User: A phenylalanine near the end of the target chain meets a cluster of binder side chains. The target is a host cell surface-exposed lipoprotein from Bacillales, and the binder is a 70-residue minibinder.

Target: MKVPDSHYPKVLTWWGSGTFFTNSTVSQKQAVAMAEQYLSFMAFSKSGLIDQLEFEGFSTEDATYGVENISVDWQEQAVTKAEEYLDFMAFSRQGLIDQLVFEGFSKEHAAYAASQVGL

Starting binder: DEEEVEILKRVVEREIEKIKKVFDSPEAQKVIEDLQKQLEEAKSPREALSVEKLMIAIVFAFQEAKREKQ

Modelled complex:
């Protein structure tokens, strides 16, 4: 959680909320925002994005919340990632599936993605 | 922009740490450490993406070697 040192809201952040279990709530909102930010730059598997948020310092609970509370078609993410890979280098069908599974996509989503890109 | 570079470098950094745990031979470790050095030196989104592309090619090669053992 990053708050600018030079600017604190007059409404007293934690203290304005009252009865919430506030750290989880604020952190969960930040996890959602950060998940959306990462997806704006590239495709991710669901587990890969959770792992990325954990790398950024979120707890497993908050990272999972962030990723589960965005509207994402994870099968289509696999297709997008497959397209990114084929922009970079050639793959056999199995090679692409293995690469996608390494990135955390399910075998089912990886197979679907390979078929969608013509492999 | 500088935010884009930092975001990309954070993504690639995590991916490198992941492959470091999966591919633990001395040869793999040397290649992976080289990737980490190149990432630290990256100053643009293009440079960070170049490191990611090299990493993807290396992962592909390691996975091919793994399949040949089986």
């Amino acid at each position: 959680m990053k708050v600018p040192d030079s600017h604190y809201p007059k409404v007293l952040t934690w203290w304005g909320s009252g009865t919430f279990f506030t750290n989880s709530t604020v952190s969960q909102k930040q996890a959602v925002a950060m998940a959306e930010q990462y997806l704006s730059f590239m495709a991710f598997s669901k587990s890969g994005l959770i792992d990325q948020l954990e790398f950024e310092g979120f707890s497993t609970e908050d990272a999972t919340y962030g990723v589960e509370n965005i509207s994402v078609d994870w099968q289509e993410q696999a297709v997008t990632k497959a397209e990114e890979y084929l922009d970079f280098m050639a793959f056999s069908r199995q090679g692409l599936i293995d690469q996608l599974v390494f990135e955390g996509f399910s075998k089912e989503h990886a197979a679907y993605a390979a078929s969608q890109v013509g492999l | 922009d500088e935010e884009e570079v930092e975001i990309l470098k954070r993504v690639v950094e995590r991916e490198i740490e992941k492959i470091k745990k999966v591919f633990d031979s001395p040869e793999a470790q040397k290649v992976i450490e080289d990737l980490q050095k190149q990432l630290e030196e990256a100053k643009s989104p293009r440079e960070a993406l170049s490191v990611e592309k090299l990493m993807i090619a290396i992962v592909f090669a390691f996975q091919e070697a793994k399949r040949e053992k089986q």

How do they fit?

Model: All structures and outcomes here are computed, not measured. That phenylalanine is target Phe102, reached by the binder's first and third helices. The first also runs past target Tyr38, Phe41 and Phe55, and the third past Phe88 and Phe91. Each round is compared with the parent, the best design so far.

User: What does R10H+R14N+R67N do?

Model: The predicted effect is negative. Binder Arg10 and Arg67 give up salt bridges to target Glu56 and Asp98 for hydrogen bonds, and the shorter Asn14 no longer reaches target Asp51. Binder Lys18 also leaves Phe102. The cost may be shared among these losses.

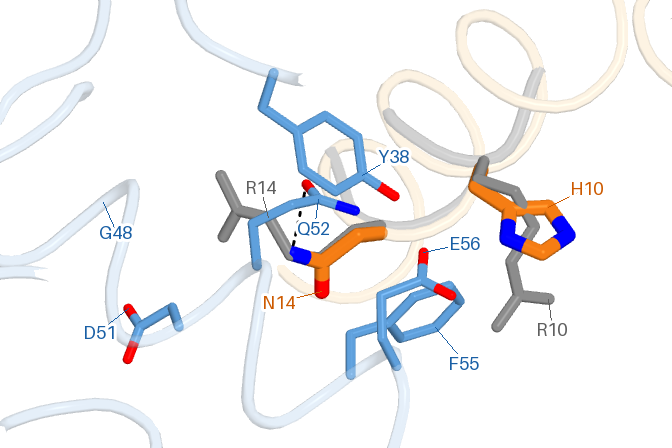
R10H+R14N by target Gln52, Phe55 and Glu56, with old side chains gray, new ones orange and target residues blue. Only one of the repeated predictions is pictured each time, with dashes for its possible hydrogen bonds; the description keeps to bonds found in a majority of the models.

User: And R10V+E15A+K53R?

Model: Computed binding goes down. Binder Val10 touches target Phe55 but cannot make arginine's polar bonds to Gln52 and Glu56. That may outweigh removing binder Glu15 from beside the like-charged target Glu103. Arg53, like the lysine before it, rests on target Phe88.

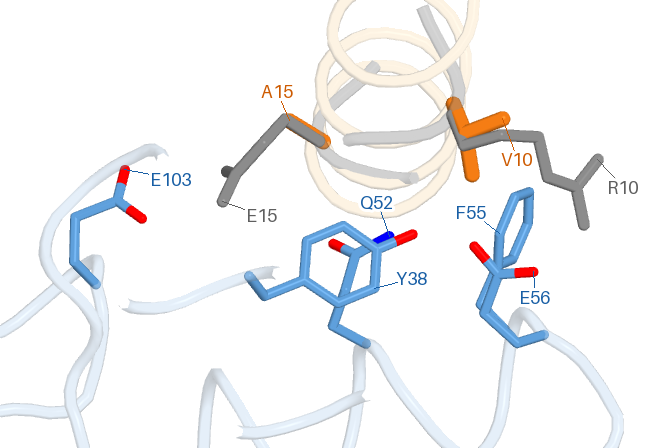
R10V+E15A with target Gln52, Phe55, Glu56 and Glu103.

User: What about L8F+I19K+I56G?

Model: A large loss is predicted, with no reliable bound arrangement. In the parent, binder Leu8 only grazes target Met42, Ile19 lies against Phe102, and Ile56 covers Tyr85 and Phe88. Putting a charge and a helix-weakening glycine at those two nonpolar contacts is a plausible cause.

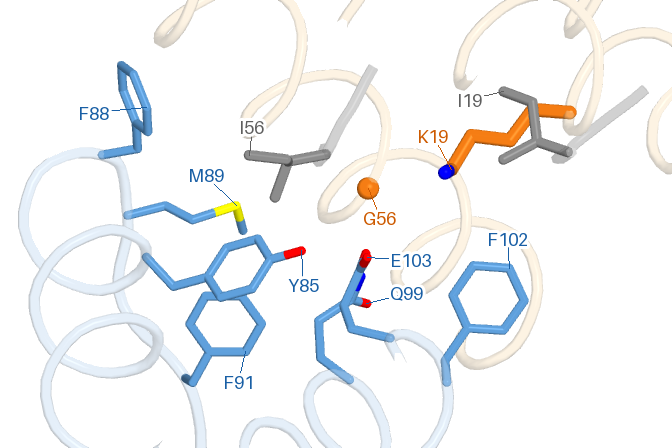
I56G+I19K with target Tyr85, Phe88 and Phe102.

User: How does L8V+Q63W fare?

Model: It is predicted to diminish binding sharply. Binder Val8 makes no lasting contact. In the third helix, Trp63 trades glutamine's hydrogen bond to the target Asp98 backbone for contact with Phe102, while binder Phe23 loses that ring. Tryptophan may be too bulky here.

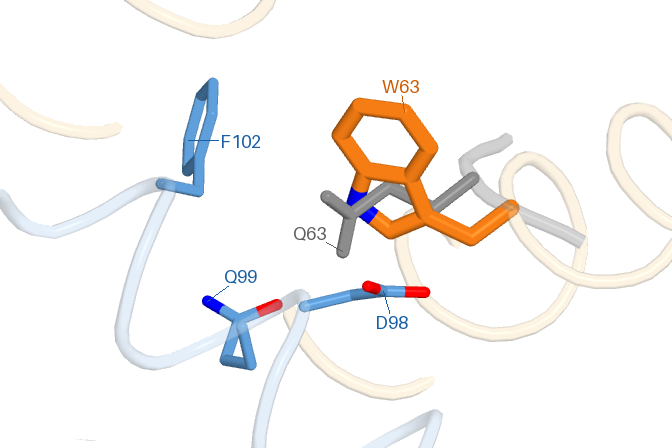
Q63W near target Asp98, Gln99 and Phe102.

User: What happens with E3R+L8K+K18E, all in the first helix?

Model: The prediction is a loss. Binder Arg3 drops glutamate's hydrogen bond to target Gln37, though Lys8 reaches Met42. Glu18 gives up lysine's packing and backbone hydrogen bond with Phe102 and sits near target Asp51, which probably repels it.

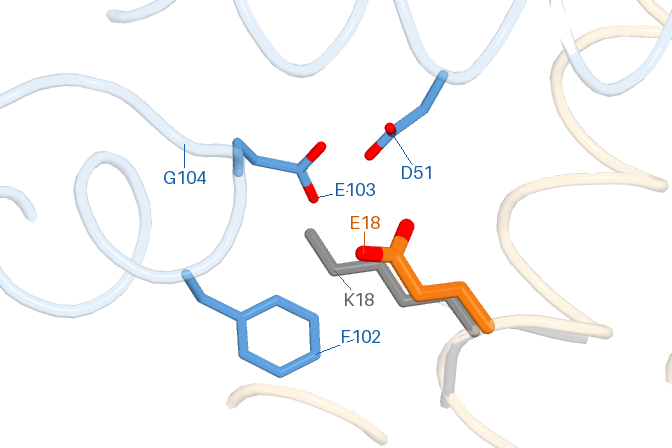
K18E between target Asp51 and Phe102.

User: And K18D+I19L?

Model: Computed binding falls. Binder Leu19 keeps isoleucine's contact with target Phe102, but Asp18 loses that residue and approaches Asp51. Both acids tried at 18 show this pattern, suggesting that negative charge is unwelcome, though neither edit comes alone.

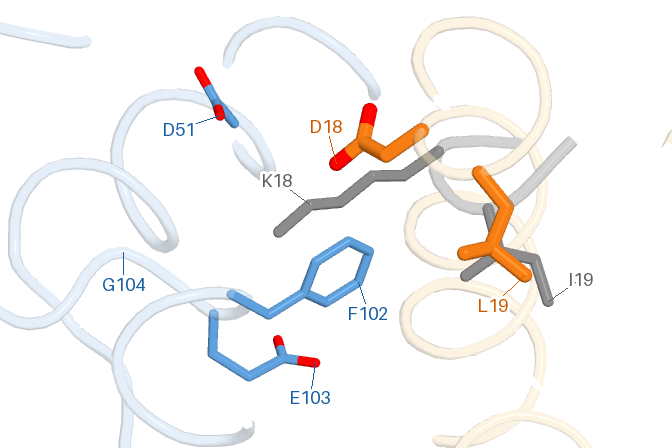
K18D+I19L with target Asp51 and Phe102.

User: What does E13Y+R14L bring?

Model: Predicted binding is about level. Binder Tyr13 takes over glutamate's place on target Phe55. Leu14 keeps arginine's packing on Asp51, Gln52 and Phe55 without its hydrogen bond. Binder Lys18 gains a salt bridge to Asp51, which may compensate.

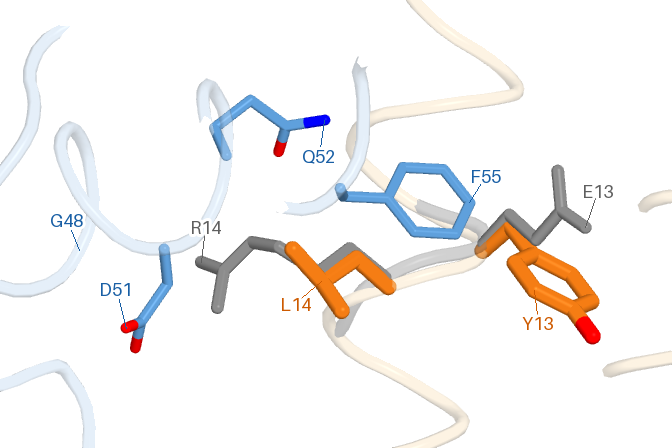
R14L+E13Y against target Asp51, Gln52 and Phe55.

User: How about K18L+F60Q?

Model: The predicted effect is neutral. Binder Leu18 stays on target Phe102 without lysine's hydrogen bond, so a positive charge seems optional. In the third helix, Gln60 keeps target Phe91, loses Met89 and bonds to the Gly95 backbone. Binder Ile56 picks up Met89, perhaps filling in.

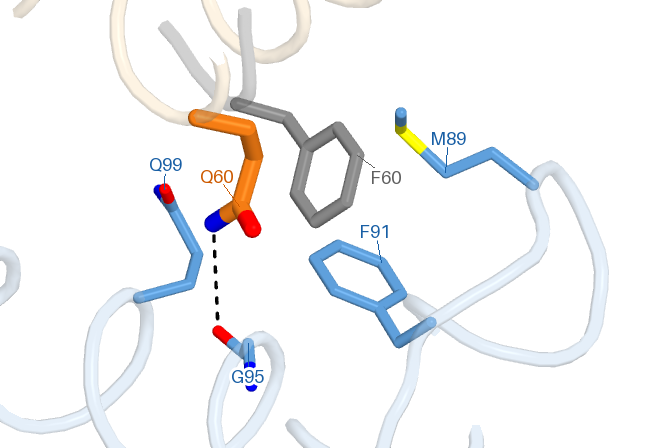
F60Q with target Met89, Phe91 and Gly95.

User: What comes of R10S+K53E?

Model: It is predicted to boost binding and becomes the parent. Binder Ser10 gives up arginine's salt bridge and Phe55 packing but hydrogen-bonds to target Gln52 and Glu56. A small hydroxyl may serve this polar patch with less flexibility to lose. Glu53 still lies on target Phe88 despite the reversed charge, and either edit could be responsible.

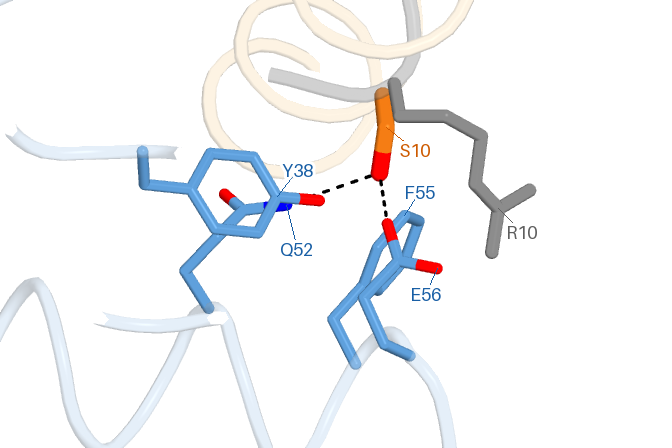
R10S with target Tyr38, Gln52, Phe55 and Glu56.

User: And V11I+Q63L?

Model: Computed binding goes up, and both edits are carried forward. Binder Val11 touches target Tyr38 and Met42 in the parent, and isoleucine's extra carbon also reaches Phe44. Leu63 keeps glutamine's contact with Asp98 and adds Phe102. Both plausibly cover more nonpolar surface.

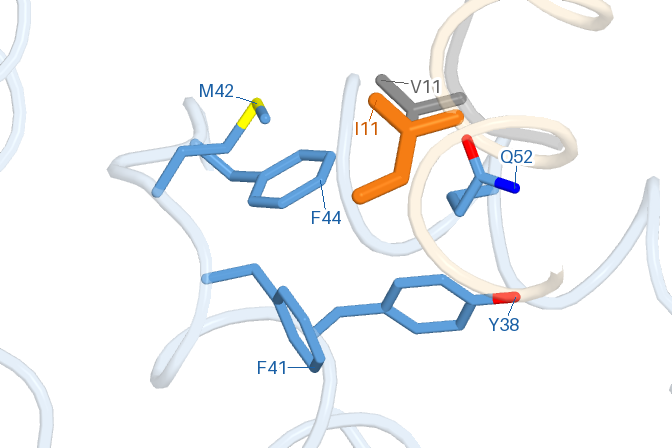
V11I among target Tyr38, Met42 and Phe44.

User: What about E4L+E53I?

Model: Little change is predicted, so the parent stays. Binder Leu4 lies on target Phe41 and Ile53 on Phe88, just as the glutamates do. The carbon stem of glutamate may already supply enough contact.

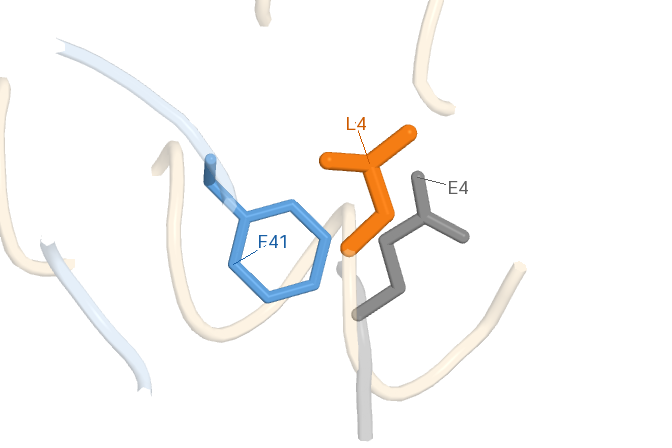
E4L beside target Phe41.

User: How does S10K+E64S compare?

Model: Computed binding holds steady. Binder Lys10 replaces serine's hydrogen bonds with a backbone bond to target Gln52 and a salt bridge to Glu56, so small size is evidently not essential. Ser64 loses only glutamate's faint touch on target Gly95.

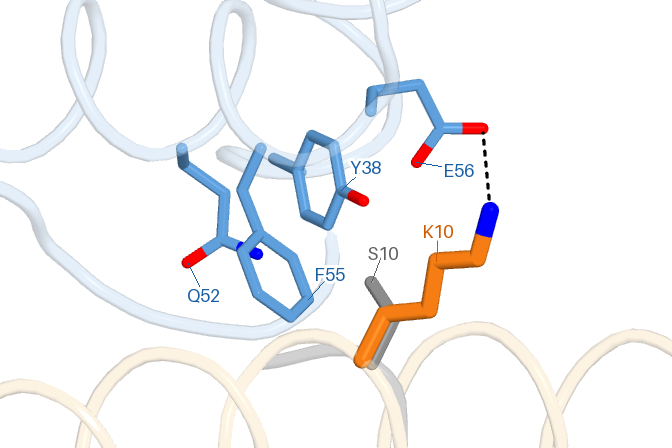
S10K with target Gln52 and Glu56.

User: And V59H+F60S, neighbours in the third helix?

Model: Neither a gain nor a loss is predicted. Binder His59 keeps valine's contact with target Phe102 and adds a hydrogen bond to Gln99. Ser60 retains Phe91 but loses Met89, again suggesting that a ring is dispensable at 60.

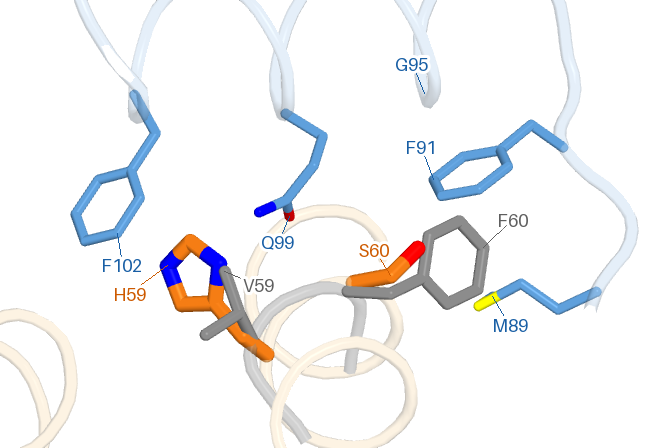
F60S+V59H with target Met89, Phe91, Gln99 and Phe102.

User: What does E53V+F60I do?

Model: The predicted effect is strongly negative. Binder Val53 still touches target Phe88, and Ile60 keeps Met89 and Phe91. Binder Ile56 loses a backbone hydrogen bond to Gln99, but that also happens in the previous round, so the contacts do not explain the drop.

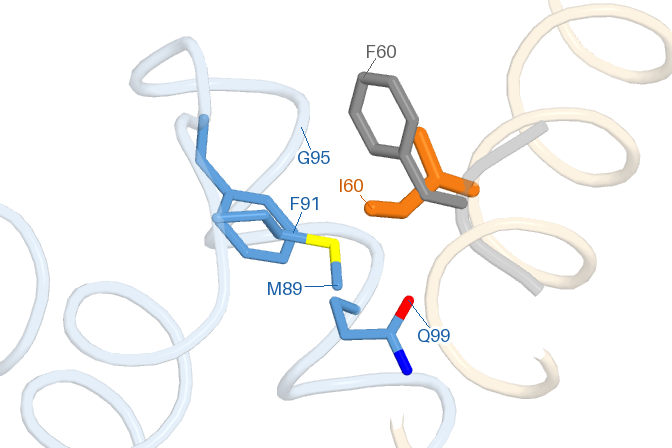
F60I near target Met89, Phe91 and Gln99.

User: What about I11L+L63Q?

Model: Computed binding drops steeply. Binder Leu11 touches the same three target residues as isoleucine, while Gln63 keeps Asp98 but loses Phe102. This points toward the value of leucine at 63, although the altered shape at 11 could also matter.

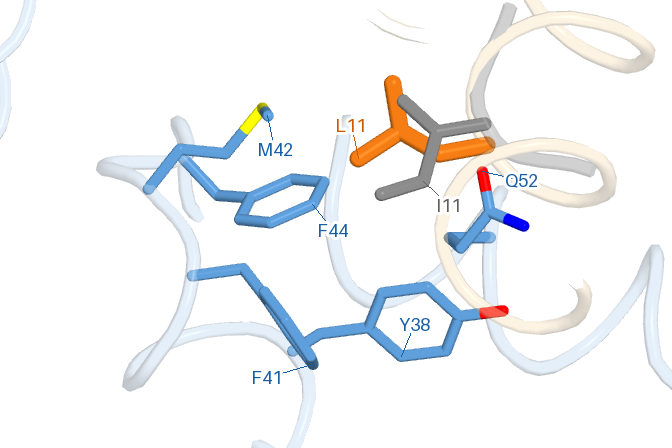
I11L among target Tyr38, Met42 and Phe44.

User: And I11T+E15N+F60W?

Model: Predicted binding is essentially unchanged. Binder Thr11 keeps target Met42 and Phe44 but loses Tyr38, Asn15 removes the like charge beside Glu103, and Trp60 covers Met89 and Phe91 as phenylalanine does. Small gains and losses may cancel.

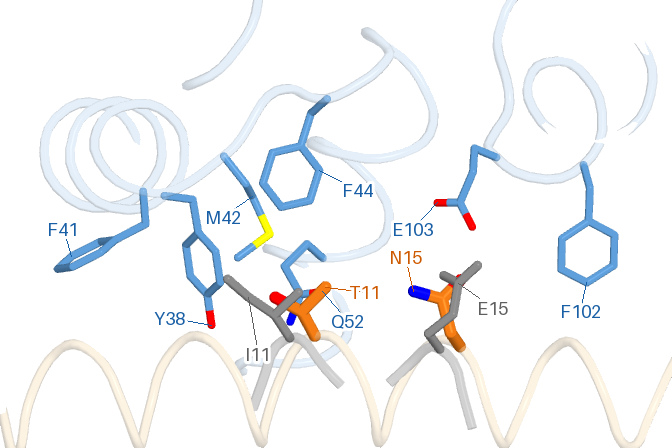
I11T+E15N with target Tyr38, Met42, Phe44 and Glu103.

User: How does L49R+E52Y+V59N fare?

Model: The prediction is a gain, making this the parent. Binder Leu49 has no lasting target contact, whereas Arg49 hydrogen-bonds to the Phe41 backbone. Tyr52 keeps glutamate's contact with target Met42 and adds a hydrogen bond to Lys81. Asn59, like valine, sits against Phe102. The new bonds may anchor this end of the third helix, though no edit is tested alone.

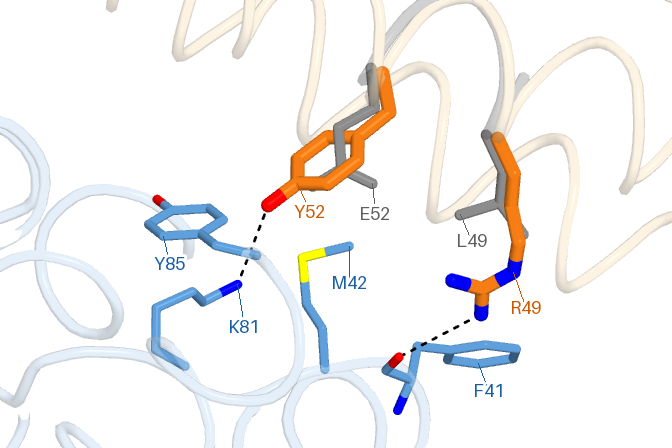
E52Y+L49R with target Phe41, Met42 and Lys81.

User: Which design is best overall?

Model: The one carrying R10S+V11I+L49R+E52Y+K53E+V59N+Q63L. Its predicted binding is far better than the starting design's, and its interface is modelled with confidence.

Final binder: DEEEVEILKSIVEREIEKIKKVFDSPEAQKVIEDLQKQLEEAKSPREARSVYELMIAINFAFLEAKREKQ

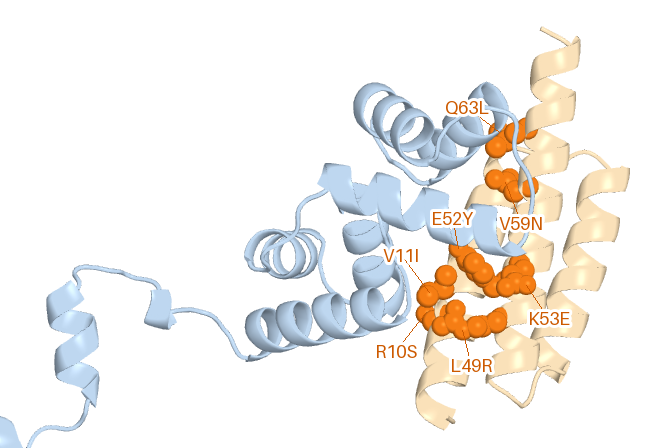
The final complex, with the target pale blue, the binder pale orange and side chains that differ from the start as orange spheres.

User: What does this target want from a binder?

Model: The predictions favor nonpolar cover for its aromatic patches: binder Ile7 and Ile11 around target Tyr38, Ile56 on Tyr85 and Phe88, and Ile19, Val22 and Leu63 around Phe102. They also favor polar partners alongside: serine or lysine at binder position 10 for target Gln52 and Glu56, Arg49 for the Phe41 backbone, Tyr52 for Lys81, and Arg67 for Asp98. Binder positions 4, 13, 53, 59 and 60 accept varied side chains, though Val53 with Ile60 fares badly.

Since the edits come in groups, the warnings are inferences. The predictions argue against an acid at binder position 18, valine at 10, tryptophan or a return to glutamine at 63, and lysine at 19 together with glycine at 56.